# Mutating a minibinder against a secretion system sorting domain

The surface this binder covers is a patch of β-strands and neighbouring loops, where leucine, methionine, isoleucine and phenylalanine side chains lie near a threonine and an arginine. It belongs to a secretion system C-terminal sorting domain-containing protein from candidate division Zixibacteria bacterium CG_4_9_14_3_um_filter_46_8. All structures and outcomes here are computed rather than measured, with each effect judged by comparing how modelled interfaces score.

Target, possibly a single domain of the protein: MKVANTSRPATEVIAERNGIIPSQFGLADAHPNPFNAQTNITFGMPTAGNVNLDIFNLMGQKVATLVNGNMEAGQHTVTWDAANFSSGIYFYKLTAGENTVTKRMALLK

Starting minibinder, 88 residues: DELSEEEREERDALLQAIGMAVENAEENGLSRDELREALEEIREEYSLKMFRQALERVKEMAAKQTDDMADFLLTIIAALEDFLAENQ

Folding the sequences together gives this model.
Amino acid sequence: MKVANTSRPATEVIAERNGIIPSQFGLADAHPNPFNAQTNITFGMPTAGNVNLDIFNLMGQKVATLVNGNMEAGQHTVTWDAANFSSGIYFYKLTAGENTVTKRMALLK
Amino acid sequence: DELSEEEREERDALLQAIGMAVENAEENGLSRDELREALEEIREEYSLKMFRQALERVKEMAAKQTDDMADFLLTIIAALEDFLAENQ
């Protein structure tokens, strides 16, 4: 179990409704996963702030940035179009201030 | 040096295959025997020398990472060490 300034894994059920403010900073499992070409990544912001959502390959190289900037409080969903990437394991990392959450997903073409 | 460009590409392809096998095992709750079977299938296409090169590479990668990325790489290391101990 990791001990960091975020004490929970990003396992929250993501509400798809407008106006829901999550009580905790969180990163949901990508859907679909595994995925063929595209997947959706949802994260929660309990308060507005600057956030990065970056994609890394298994080798640790950053291969994409999906979000970089100020985001409002609420739930946010972004799509990663990985049609031009190779099958493999990828990590998606959400960083907001001192909070960091990383999850992994599998691209199966 | 130790590896040609072609050998490095082969090593990295092997690491991807092993990573996919480990991820599948974790996602689906596979036993250690089931994971070993998956690694044996991969072994049909790669030499044990290449498996040892992949282990060395992933150790280098894990030393450079933190958090959940490092945790996954450490899982790959453990799986490879177990596999190699049984094969030599």

At the start, binder helix 1 lays D12 and L15 against target M59, Q16 against target L58, and M20 against target G88, I89, A106 and L108, while its E23 and E26 form salt bridges with target R104. Binder helix 3 contributes M61, and helix 4 covers target L58, I89, F91, T102 and R104. Each variant is made from, and compared with, the incumbent, meaning the best design so far.

## M20->L and E23->D

What follows from a branched side chain and a shorter acid in binder helix 1?

Prediction: The pair is expected to improve binding and is carried forward. Binder L20 keeps methionine's contacts with target G88, I89 and L108, trading A106 for S87. Binder D23 still touches target I89 and forms a salt bridge with R104, though it stops packing against that arginine. Elsewhere, binder E27 gains a salt bridge to target R104, and binder I76 meets target L58. Neither mutation can be credited alone.

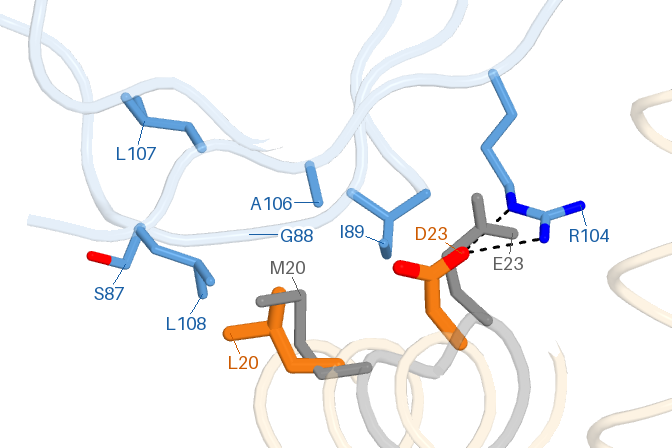
M20->L and E23->D, with old side chains gray, new ones orange, and target residues including S87, I89 and R104 blue. In every panel, a dashed line is a polar contact in that particular model; the text counts only contacts that most of the models share.

## M69->L and F72->E

How does binder helix 4 fare with a leucine and a glutamate?

Prediction: This variant is far inferior by the score. In the incumbent, M69 rests on target F91, and F72 spans target L58, I89, F91 and R104. The variant cannot be placed reliably, so its contacts are unknown. Putting a charge among those mostly nonpolar residues is a likely cause, although M69->L may contribute.

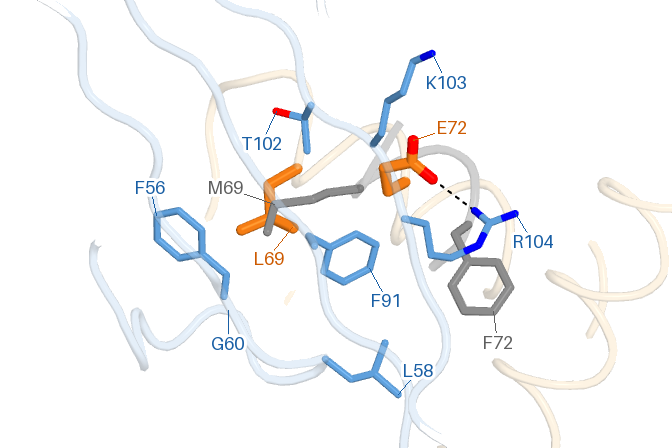
F72->E and M69->L near target L58, F91, T102 and R104.

## K59->R

Does exchanging one positive residue for another in binder helix 3 matter?

Prediction: Binding is expected to stay about the same, and the incumbent stands. Neither lysine nor arginine makes a lasting contact with the target from here.

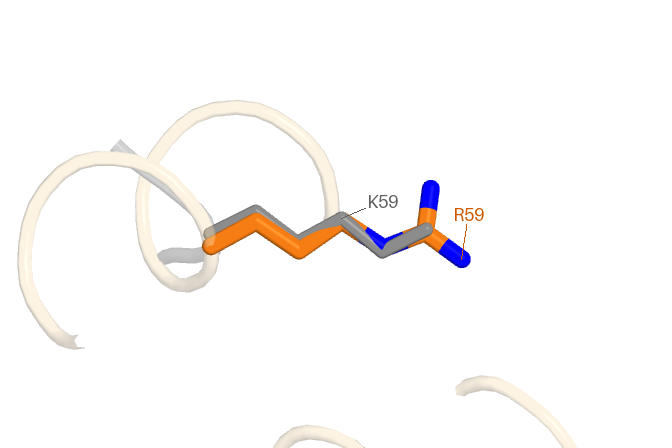
K59->R, with no target residue near enough to draw.

## A21->V

What does a bulkier side chain do at position 21 of binder helix 1?

Prediction: The variant is about level by the score and is not kept. Neither alanine nor valine consistently touches the target. Binder Q16 loses its hydrogen bond to the backbone of target I89, apparently at little cost.

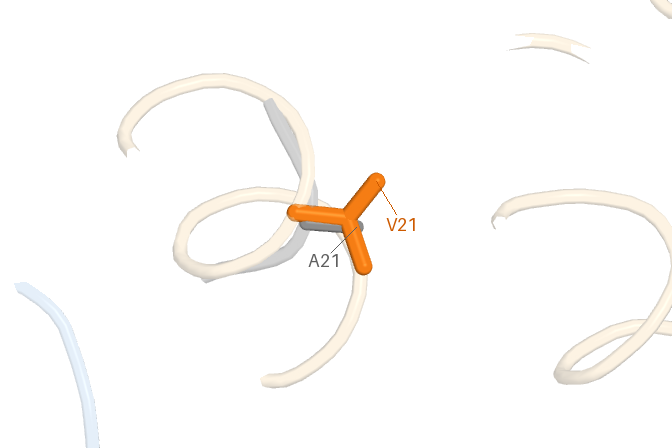
A21->V, with no target residue within drawing distance.

## M69->F

How does an aromatic ring compare with methionine in binder helix 4?

Prediction: Modelled binding hardly changes, so M69 stays. Methionine touches target F91, while phenylalanine also reaches target L58 and G60. The wider footprint brings no clear gain, and the contacts do not show why.

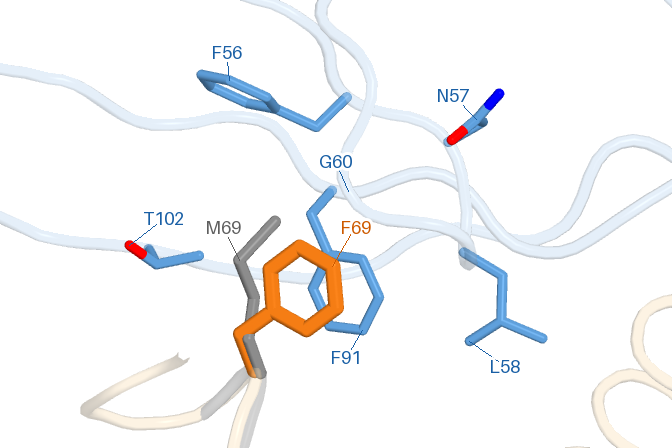
M69->F beside target L58, G60 and F91.

## L20->A and M61->N

What if binder helix 1 takes a small residue while helix 3 takes a polar one?

Prediction: Together they leave predicted binding much as it was, and neither is kept. Binder A20 only grazes target I89, giving up leucine's contacts with S87, G88 and L108. Binder N61 stays against target M59 and replaces packing on L58 with a hydrogen bond to its backbone. Binder L15 also reaches target L58, and binder R57 lies against target M59 and hydrogen bonds to its backbone. These gains may offset the loss at position 20.

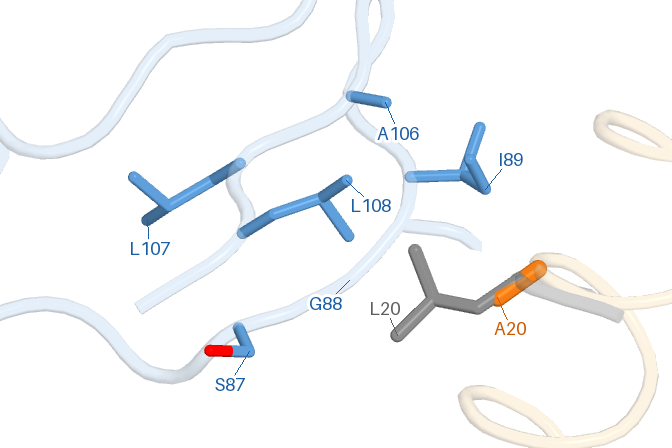
L20->A facing target S87, G88, I89 and L108.

## L73->Y

What happens when tyrosine replaces this leucine in binder helix 4?

Prediction: The variant is expected to be a stronger binder and becomes the incumbent. Leucine rests on target L58. Tyrosine keeps that contact, hydrogen bonds to the L58 backbone and reaches target F91, although binder I76 loses touch with L58. A ring tipped with a hydroxyl plausibly suits a site where nonpolar side chains adjoin accessible loop backbone.

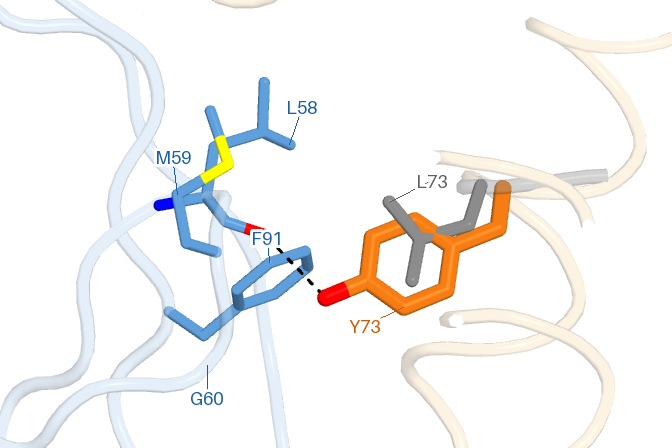
L73->Y alongside target L58, M59, G60 and F91.

## D68->V

How does swapping an acid for a small hydrophobic residue affect binder helix 4?

Prediction: This mutation is predicted to improve binding and joins the incumbent. Aspartate touches target T102, whereas valine touches both T102 and F91. Valine probably fits better beside an aromatic ring, where a carboxylate would shed water for little return.

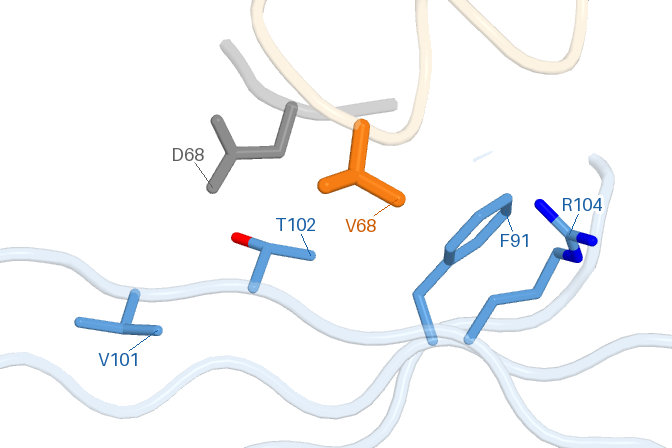
D68->V near target F91, V101, T102 and R104.

## R57->F

What comes of placing phenylalanine at position 57 of binder helix 3?

Prediction: By the score, little separates the variant from the incumbent, which stays. Binder R57 has no persistent target contact, while F57 lies on target M59. Binder L15 and I76 gain target L58, but binder Q16 shifts from L58 to M59, and binder M61 loses M59. Packing around this loop seems mainly to be redistributed.

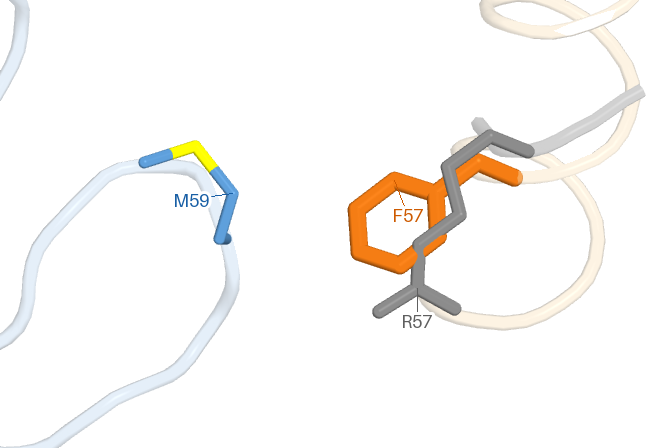
R57->F next to target M59.

## L20->G

What if position 20 of binder helix 1 has no side chain?

Prediction: A weaker binder is expected, so L20 remains. Leucine covers target S87, G88, I89 and L108, and glycine holds none of these contacts. Lost packing is a likely cause, and glycine's flexibility may also loosen the helix. Alanine, tolerated earlier, favors helices and came with a second mutation.

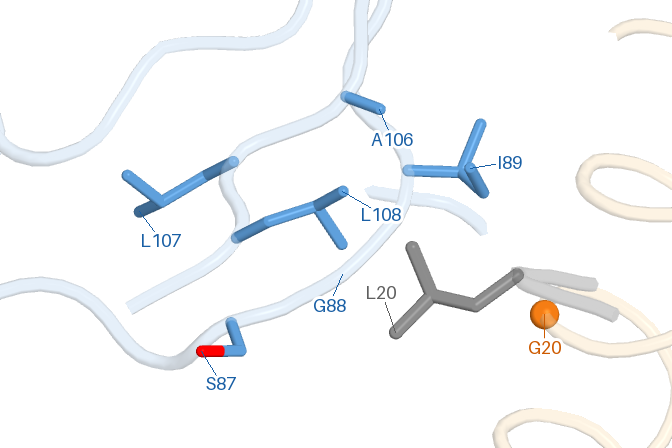
L20->G opposite target S87, G88, I89 and L108.

## D67->L

How does leucine fare in the binder loop leading into helix 4?

Prediction: It is expected to impair binding severely and is dropped. Binder D67, which paired with target K93 in the starting design, hydrogen bonds to target T102 in the incumbent. A leucine side chain can do neither, and no dependable bound arrangement emerges. Aspartate may also stabilize the start of the helix, a common role for it.

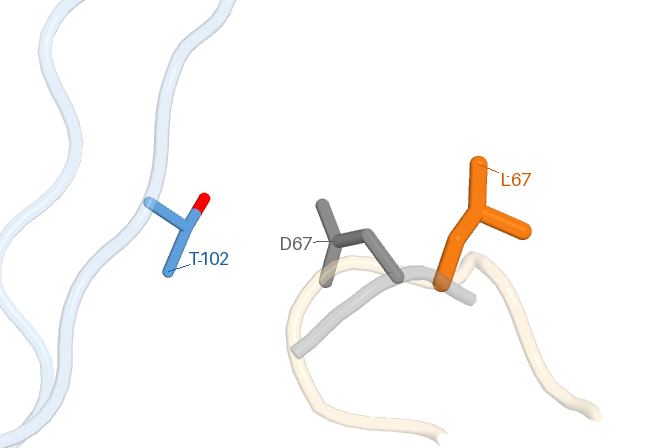
D67->L near target T102, with the variant laid onto the incumbent's pose.

## L15->D

What does an acid do at position 15 of binder helix 1?

Prediction: The variant is much inferior by the score and is set aside. Aspartate touches target M59, as leucine does, but other contacts disappear: binder D12 with target M59, binder Q16 with target L58, and binder V68 with target F91. A charge beside this nonpolar loop may unsettle packing well beyond its own position.

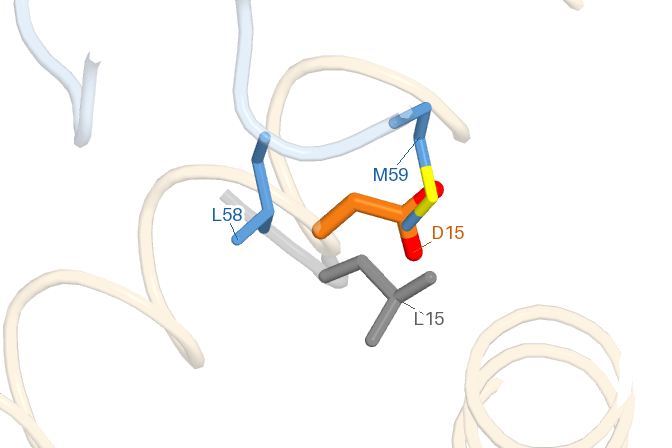
L15->D beside target L58 and M59.

## E26->K

What is the effect of reversing this charge in binder helix 1?

Prediction: A far weaker binder is expected, and the incumbent holds. Binder E26 forms a salt bridge with target R104, while the lysine variant has no trustworthy placement. Lysine presumably turns attraction into repulsion, disrupting the acidic cluster that also includes binder D23 and E27.

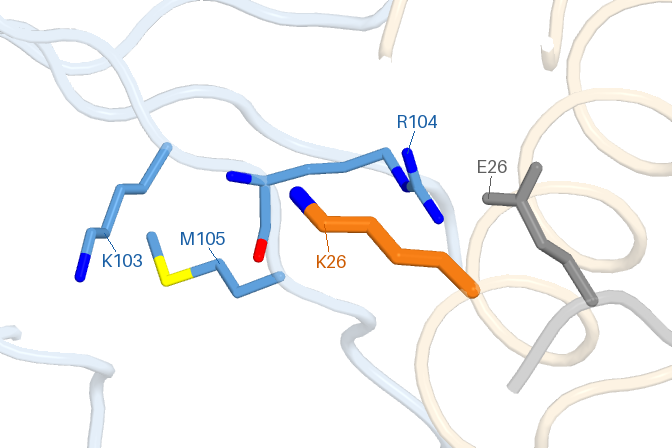
E26->K overlaid on the incumbent's pose, near target K103, R104 and M105.

## F72->D

How does aspartate compare with the ring at position 72 of binder helix 4?

Prediction: The mutation is predicted to impair binding greatly and is not adopted. Aspartate still touches target F91 and R104 and even forms a salt bridge with the arginine, but it loses phenylalanine's contacts with target L58 and I89. Binder Q16 gains target M59 and binder I76 gains target L58, without rescuing the result. Broad nonpolar coverage appears to be worth more here than another charge pair, consistent with the variant carrying F72->E.

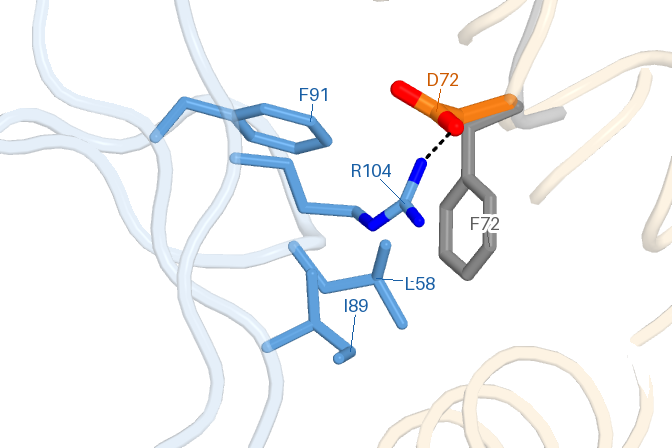
F72->D among target L58, I89, F91 and R104.

## L20->M and Y73->V

What happens when methionine returns to binder helix 1 and valine enters helix 4?

Prediction: Computed binding falls sharply, and both mutations are discarded. In the incumbent, L20 covers target S87, G88, I89 and L108, while Y73 touches target L58 and bonds to its backbone. How the variant would sit is uncertain. Since the starting design accommodates M20, losing tyrosine's reach and hydroxyl is the likelier cause, but the pair does not isolate it.

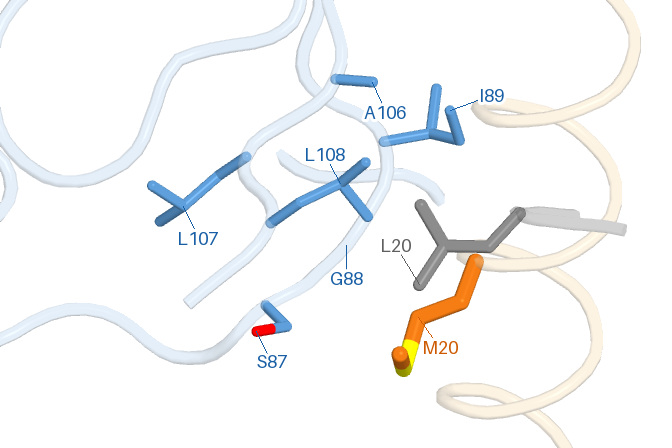
L20->M superimposed on the incumbent's pose, by target G88, I89, A106 and L108.

## L15->F

What does a larger hydrophobic residue do at position 15 of binder helix 1?

Prediction: This variant is expected to be a much weaker binder, so L15 stays. Leucine sits against target M59, whereas phenylalanine yields no convincing complex whose contacts could explain the result. The ring may be too bulky. Taken with L15->D, this suggests that both shape and nonpolar character matter here.

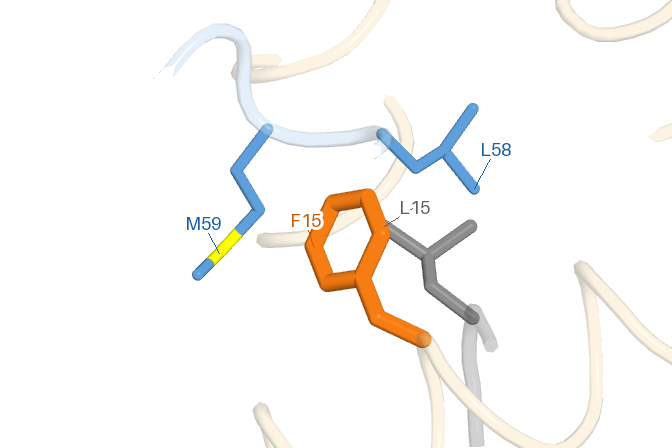
L15->F next to target L58 and M59.

## The resulting design and what the target wants

The best design carries M20->L, E23->D, D68->V and L73->Y. It is far superior to the start by the score, and its interface is predicted with confidence.

Final sequence: DELSEEEREERDALLQAIGLAVDNAEENGLSRDELREALEEIREEYSLKMFRQALERVKEMAAKQTDVMADFYLTIIAALEDFLAENQ

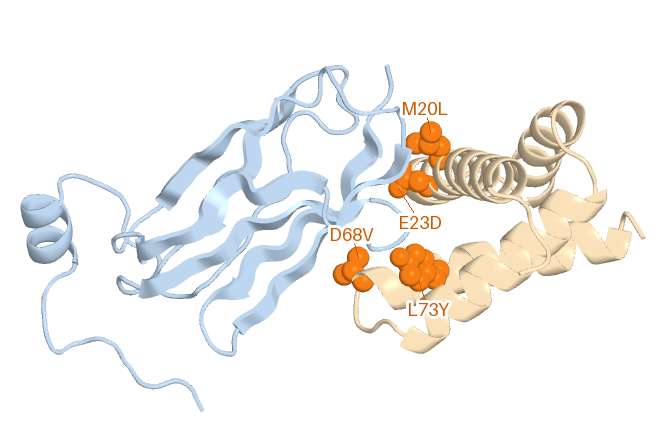
The whole final complex, with the target pale blue, the binder pale orange and the side chains that differ from the start as orange spheres.

The predictions favor nonpolar coverage of target L58, I89 and F91, centred on binder F72. Beside it, they favor a small hydrophobic residue, V68, against target F91 and T102, and a tyrosine, Y73, that both touches target L58 and bonds to its backbone. In binder helix 1, leucine suits position 15 against target M59 and position 20 over target S87, G88, I89 and L108.

Around this core, the predictions favor well-placed polar groups: acids at binder positions 23, 26 and 27 facing target R104, and aspartate at 67 bonding to target T102.

They disfavor acids at binder positions 15 and 72, phenylalanine at 15, glycine at 20, lysine at 26 and leucine at 67. Added rings at 57 or 69 and conservative changes at 21 or 59 make little predicted difference. Matching each side chain to the chemistry of the surface it faces appears to matter more than simply adding contacts.